# Minibinder substitutions against translation initiation factor IF-3

The target was translation initiation factor IF-3 from the Patescibacteria group.

Target sequence: MATDRLRINNEIRAHELRVIGAQGENLGILPLERALQAALQAGLDLIEISPSAVPPVAKIMDYGKFEYERSKKEKVARSKVKISETKEVQIKVGTGDHDMLLKAKKAAEWLAEGHRVRAELFLKGRYKGMSEEFLKERLERFLLRIPYAYKVAEPITRSPKGFAGVIERDMQAQAKREKSIDKTRIGNKTNP

Starting binder: GVEIIIQKIDGKYKLTVTVSEFDGEELEEPEVDIYVDGKLETRILDYDEDLEVWRNSTFIDKNLQELIPFIWDGNRLLEDILIKREELEQ

The two are predicted to dock like this:
């Protein structure tokens, strides 16, 4: 059973700590005794906020205020931290233009959210005998339909199921594209 | 404000920190302190003129149980965000 309760003041066992002062200033690495003295002189607590760091990190702050702000920060931290995954989209040689467009729009949504997209051309049956150049070109055509600027993270190569490549968003290219759209009012050109 | 994107790539985690204006104040030379394997590593954030933000990226240890990037501008702490391993595995 792990506890989330942080050590404060005399509960701290570390011999030295990186200390953040009451005004958020970096006090550097201090022996525990000096860190405790600094907290006492400020009329505050010494709170070991990162026990797993080397040396552990401590903050000089009123503990009640710290706990209140920690609860609020956890909610705000979730809004500031995004987990980026590699999402997968699969097409087949026989996938029609309408279905390709839907999948391309989904890939664009994932790119806009910061995810990487693994695009795979799935080969089944007789399609395994088609030329590699034709199959790669088919997957490249799909990538060109994606309505969000991207760069190639992994080039298209053979995969166990067919061919696959990985793309990720290109924020600089997307920002430039959006500026160009504003100037012309007709910026619907496709990505690279 | 501060945005942190954590990306899982080939069994590693890539952390990207992006910082923009804080309370309407211009930042001068923001940096981030990251503990990798318990060791402090400081990264000066680079200004991206096209995006008008400060940012940098680094790879972090996949075995890390918790990560608290400390984001500074000079001697002022702008933000410290606790990220636990459980949150990465959701």
């Amino acid at each position: 059973m792990a506890t989330d309760r942080l050590r404060i003041n005399n509960e701290i066992r570390a011999h030295e700590l990186r200390v953040i002062g009451a005004q958020g200033e970096n006090l550097g690495i201090l022996p525990l005794e000096r860190a405790l003295q600094a907290a006492l002189q400020a009329g505050l607590d010494l709170i070991e906020i990162s026990p797993s760091a080397v040396p552990p990190v401590a903050k000089i702050m009123d503990y009640g205020k710290f706990e209140y702000e920690r609860s609020k920060k956890e909610k705000v931290a979730r809004s500031k931290v995004k987990i980026s995954e590699t999402k997968e989209v699969q097409i087949k040689v026989g996938t029609g233009d309408h279905d390709m467009l839907l999948k391309a729009k989904k890939a664009a949504e994932w790119l806009a959210e910061g995810h990487r997209v693994r695009a795979e051309l799935f080969l089944k049956g007789r399609y395994k005998g088609m030329s590699e150049e034709f199959l790669k070109e088919r997957l490249e055509r799909f990538l060109l339909r994606i309505p969000y600027a991207y760069k190639v993270a992994e080039p298209i190569t053979r995969s166990p199921k067919g061919f696959a490549g990985v793309i990720e968003r290109d924020m600089q290219a997307q920002a430039k594209r959006e500026k160009s759209i504003d100037k012309t009012r007709i910026g619907n050109k496709t990505n690279p | 404000g501060v945005e942190i994107i954590i990306q899982k790539i080939d069994g590693k985690y890539k952390l990207t920190v992006t910082v923009s204006e804080f309370d309407g104040e211009e930042l001068e030379e923001p940096e981030v302190d990251i503990y990798v394997d318990g060791k402090l590593e400081t990264r000066i954030l680079d200004y991206d003129e096209d995006l008008e933000v400060w940012r940098n990226s680094t790879f972090i240890d996949k075995n890390l149980q918790e990560l608290i990037p400390f984001i500074w501008d000079g001697n002022r702490l702008l933000e410290d965000i606790l990220i636990k391993r459980e949150e990465l595995e959701q």

All structures and outcomes here were computed predictions, untested by experiment.

## Contacts around target Asn26 and Lys73

The first mutant, Leu40Lys + Asn75Asp + Glu79Asp, scored above the starting design and became the running best. Binder Asp79, on strand 8, added a salt bridge with target Lys73 to the one glutamate had made with Lys80, a plausible source of the gain. Loop residue Asp75 hydrogen-bonded backbone to backbone with target Asn26, while Lys40 brought a like charge near target Arg18.

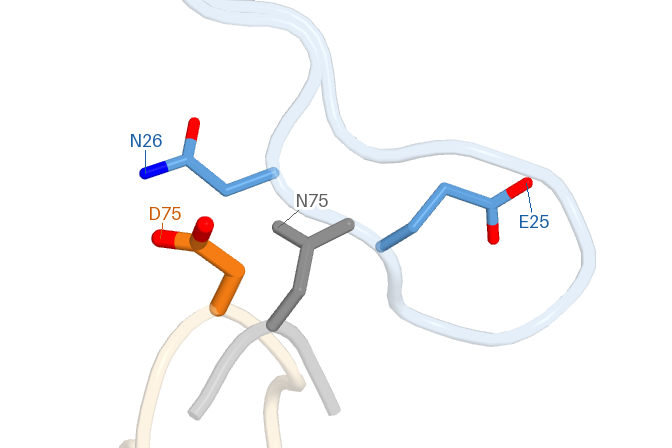
Binder Asn75Asp near target Glu25 and Asn26, with the old side chain gray, the new one orange and target residues blue. These views use one predicted model apiece and draw its polar contacts as dashes; some don't hold up in repeat predictions, and the text doesn't count them.

With Asp50Ser + Asp80Gln + Lys84Tyr, predicted affinity fell sharply, and the binder could not be placed reliably. Binder Asp50 and Asp80 had formed salt bridges with target Lys179 and Lys73, whereas position 84 had lacked a stable contact. Neutralizing both acids may have been costly.

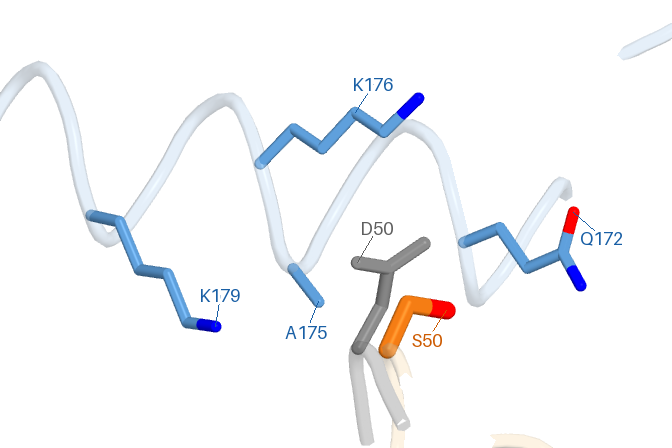
Binder Asp50Ser near target Gln172, Ala175, Lys176 and Lys179.

Glu31Asn + Ile68His + Asp75Asn was expected to enhance affinity and became the running best. On binder strand 7, Ile68 had only grazed target Ser50, but histidine, with its polar ring, both rested against it and hydrogen-bonded to it. Binder Phe70 also reached that serine. The restored Asn75 added packing against target Asn26, and position 31 still had no lasting contact.

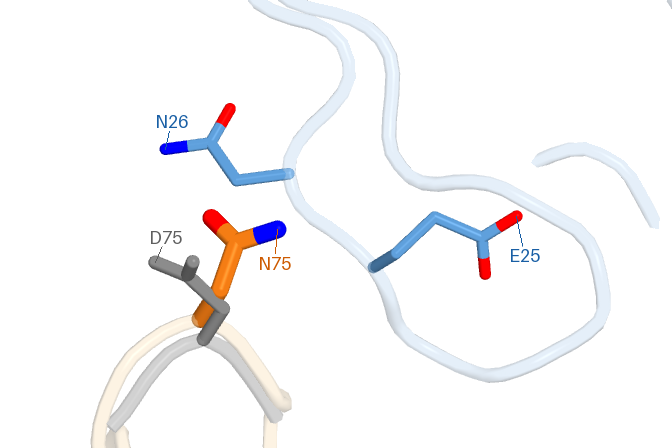
Binder Asp75Asn near target Glu25 and Asn26.

## The binder loops and the target's hydrophobic patch

Asp50Ala + Leu51Phe + Phe70Ser scored far below the running best and gave no trustworthy complex. Binder Phe70 had covered target Ile20, Ile49, Ser50 and Val57, a largely hydrophobic patch that serine was probably too small and polar to fill. The mutant also removed Asp50's salt bridge to target Lys176 and enlarged the side chain against target Met171, so the cause remained ambiguous.

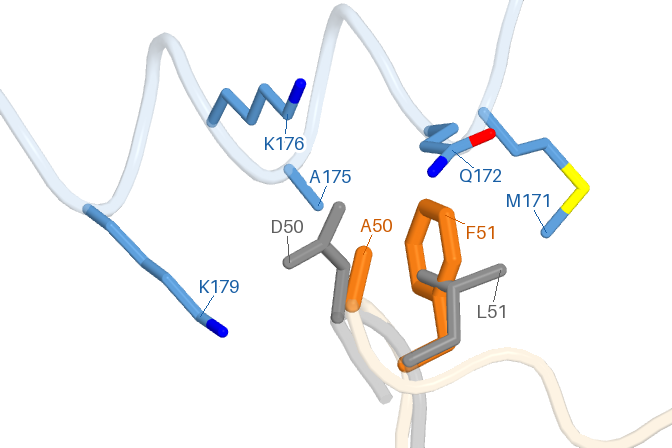
Binder Leu51Phe and Asp50Ala near target Met171, Gln172, Ala175, Lys176 and Lys179.

Asp10Leu + Lys14Arg + Asp37Pro + Asp48Trp was expected to be a much weaker binder, and its placement was uncertain. Binder Asp10 had sat near the like-charged target Glu154, and the other residues had only brushed the target. These contacts did not explain the drop, though proline or bulky tryptophan might have disturbed the binder's fold.

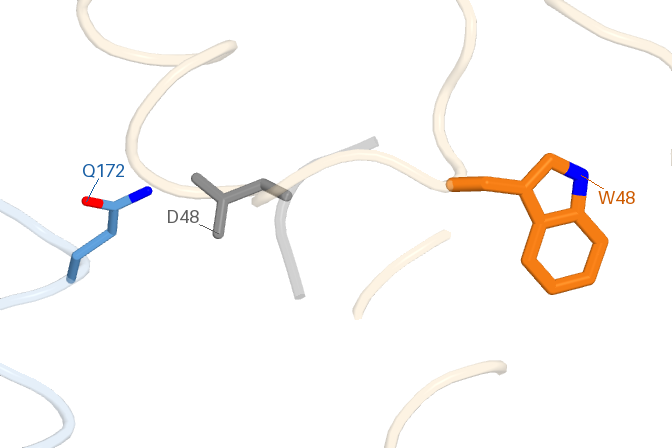
Binder Asp48Trp near target Gln172, overlaid on the earlier design's pose.

Predicted affinity fell with Asp37Leu + Asp48His + Asn75Tyr. Binder Tyr75 kept the backbone hydrogen bond to target Asn26 but lost asparagine's packing. Leu37 gave up a marginal contact with target Ser52, and His48 still only skimmed target Gln172. Elsewhere, binder His68 stopped packing against target Ser50 and Tyr35 lost its hydrogen bond to target Arg18, suggesting a looser fit.

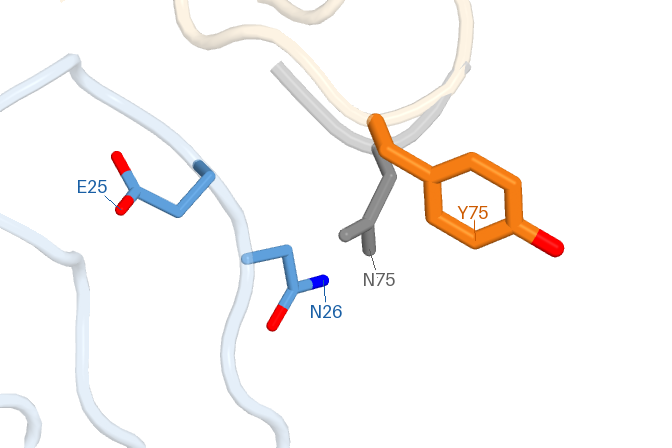
Binder Asn75Tyr near target Glu25 and Asn26.

## The first binder strand and the opposing strand 7

Ile6Met + His68Leu + Asn75His was expected to reduce affinity greatly, and no dependable binding mode emerged. On strand 1, binder Ile6 had paired with the backbone of target Lys82 and Ser84 and leaned on Ile83. Leucine could not reproduce His68's side-chain hydrogen bond to target Ser50, and the fit at target Asn26 may also have suffered.

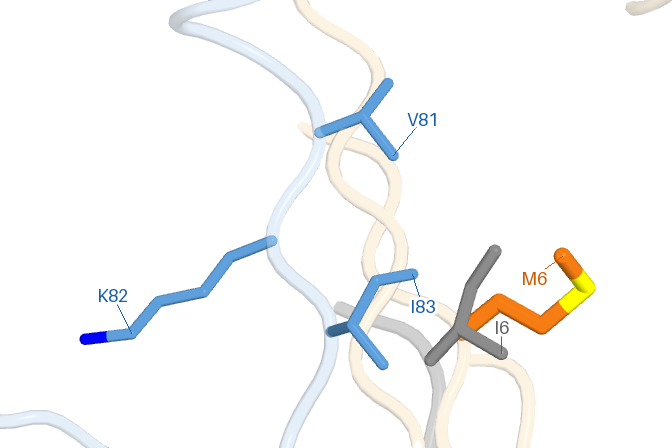
Binder Ile6Met near target Val81, Lys82 and Ile83, overlaid on the earlier design's pose.

Gln7Asn + Ile9Glu + Asp48Ile + Glu87Ala scored level with the running best and was not kept. Binder Glu9 gained a salt bridge with target Arg116, while the shorter Asn7 hydrogen-bonded to target Ser84 but no longer lay against Arg116. Ala87 lost a salt bridge to target Arg78, and Ile48 made no consistent contact. Gains and losses apparently cancelled.

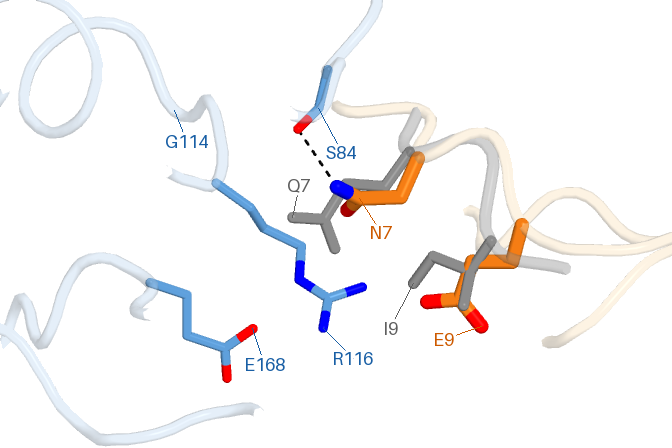
Binder Gln7Asn and Ile9Glu near target Ser84, Gly114, Arg116 and Glu168.

Asp48Ile + Phe70Ile + Asn75His scored far below the running best. Binder Ile70 retained target Val57 but lost Ile20, Ile49 and Ser50, suggesting that this patch needed a broad ring as well as hydrophobicity. His75 kept its backbone bond to target Asn26 without the packing, and Ile48 settled against target Gln172.

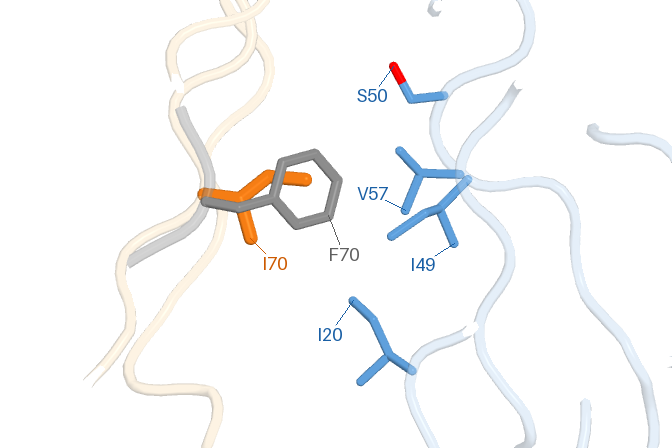
Binder Phe70Ile near target Ile20, Ile49, Ser50 and Val57.

## The charged edges and the strand pairing

Glu3Lys + Asp80Glu + Glu87Asp left predicted affinity about unchanged, so the running best stayed. The longer binder Glu80 reached target Ile49 and formed a salt bridge with Arg70, while the shorter Asp87 lost one with target Arg78, possibly an even trade. Position 3 only grazed target Lys80 with either charge.

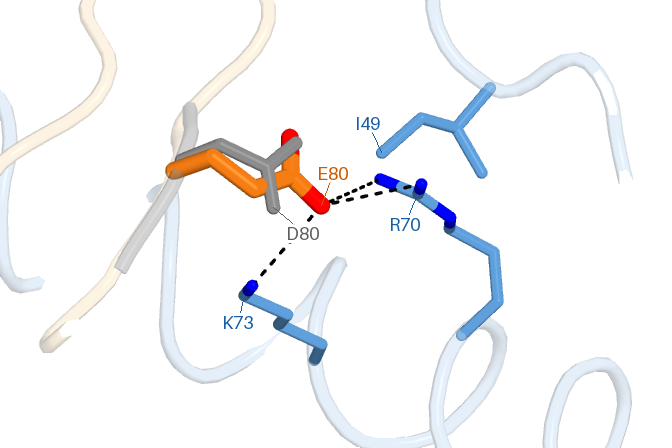
Binder Asp80Glu near target Ile49, Arg70 and Lys73.

Predicted affinity rose with Ile6Ala + Glu41Phe + Asp50Thr + Leu77Phe, the new running best. On strand 8, binder Phe77 kept leucine's contacts with target Ile20 and Gly24 and extended to Lys59. Ala6 preserved the backbone pairing but released target Ile83. Binder Lys8 now packed against target Ile83 and Glu85 and bonded to the Ser84 backbone, extending the pairing.

Binder Thr50 stayed against target Gln172 without the Lys176 salt bridge, so that bridge appeared dispensable here. Phe41 had no persistent target contact. The larger ring at 77 and the longer pairing were plausible contributors, but neither was tested alone.

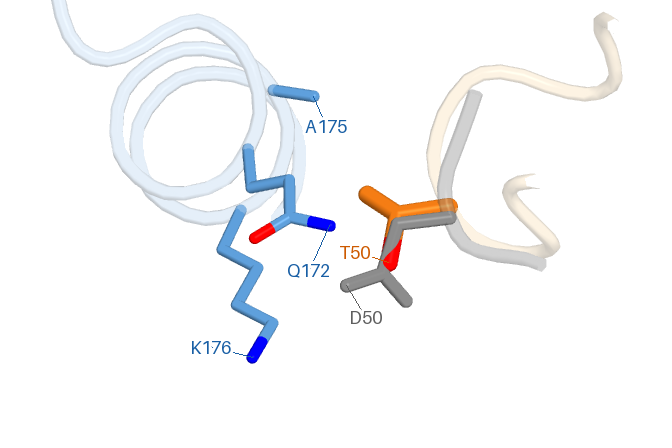
Binder Asp50Thr near target Gln172, Ala175 and Lys176.

Lys8Glu + Gly38Ile + Phe77Ile was expected to be a far weaker binder, with no well-defined docking position. Binder Lys8 had formed a salt bridge with target Glu85, which glutamate would probably repel. Isoleucine may have crowded the loop where Gly38 had bonded to the backbone of target Val54, and Ile77 lacked the ring that had reached target Lys59.

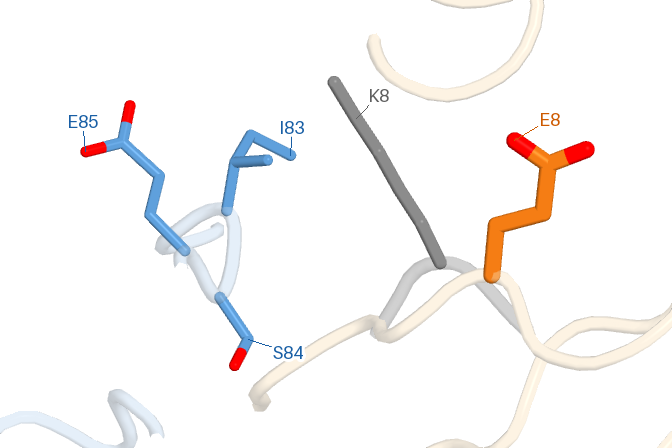
Binder Lys8Glu near target Ile83, Ser84 and Glu85.

Gln7Glu + Leu51Asp + His68Pro also scored far below the running best, leaving the complex unresolved. Binder Gln7 had contacted target Ser84 and Arg116. Asp51 put a charge where leucine had met the nonpolar target Met171, while proline removed the histidine bonded to target Ser50 and may have distorted strand 7.

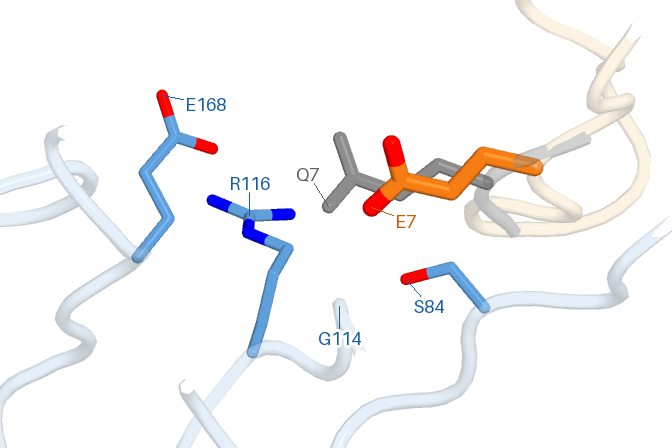
Binder Gln7Glu near target Ser84, Gly114, Arg116 and Glu168, overlaid on the earlier design's pose.

Glu3Leu + Phe70Tyr + Asp79Phe was expected to reduce affinity. Binder Phe79 lost the salt bridges to target Lys73 and Lys80, and Leu3 swapped one with target Lys82 for packing against Lys80 and Lys82. Tyr70 still covered the hydrophobic residues, but both it and binder His68 lost target Ser50. Either the missing charges or that shift could have been responsible.

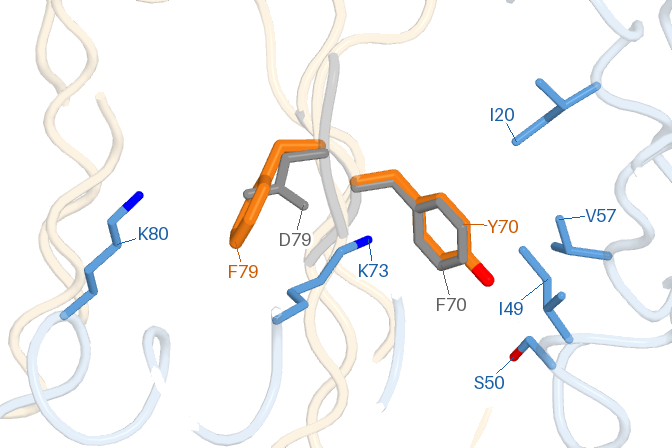
Binder Phe70Tyr and Asp79Phe near target Ile20, Ile49, Ser50, Val57, Lys73 and Lys80.

Ile5Val + Lys40Ile + Glu86Lys scored about the same as the running best and was not adopted. Binder position 5 remained peripheral, and position 86 still lacked a stable contact. Ile40 removed the like charge near target Arg18, and binder Tyr35 regained its hydrogen bond there, but Lys8 lost its packing against target Ile83.

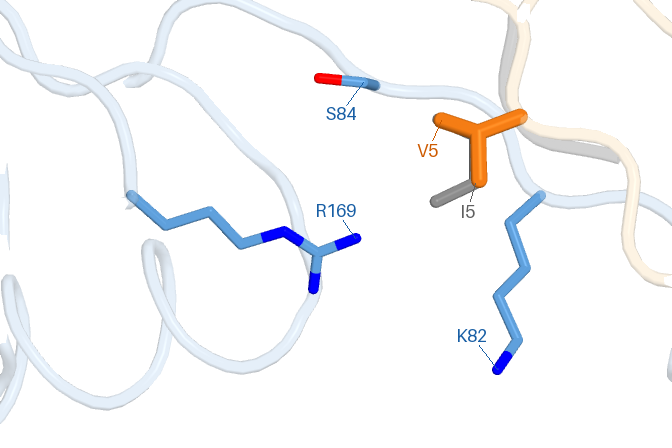
Binder Ile5Val near target Lys82, Ser84 and Arg169.

## The whole interface

The best design overall came from the Ile6Ala + Glu41Phe + Asp50Thr + Leu77Phe mutant and also carried Glu31Asn, Leu40Lys, Ile68His and Glu79Asp. It scored far above the start, with a confidently predicted interface.

Final binder: GVEIIAQKIDGKYKLTVTVSEFDGEELEEPNVDIYVDGKKFTRILDYDETLEVWRNSTFIDKNLQELHPFIWDGNRFLDDILIKREELEQ

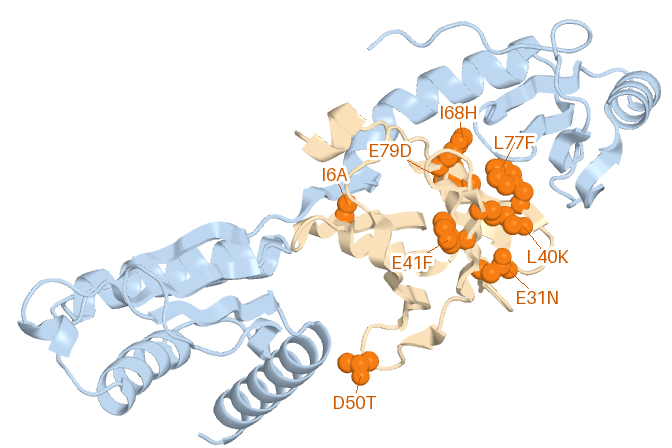
The final complex, with the target pale blue, the binder pale orange and side chains that differed from the start as orange spheres.

The predictions favored backbone pairing of binder residues 4, 6 and 8 with target Lys80, Lys82 and Ser84, with a small side chain sufficient at 6 and a positive one at 8 facing Glu85. They favored phenylalanines at binder 70 and 77, alongside Trp72, around target Ile20, and histidine at 68 against target Ser50. Acids at binder 79 and 80 suited the target's basic Lys73 and Lys80 region, leucine at 51 suited Met171, and asparagine at 75 fitted Asn26.

Changes to avoid, inferred from mutants with several substitutions each, were losing the ring at binder 70 or 77, replacing His68 or Gly38, neutralizing 79 or 80, enlarging 75, and placing an acid at 8 or 51.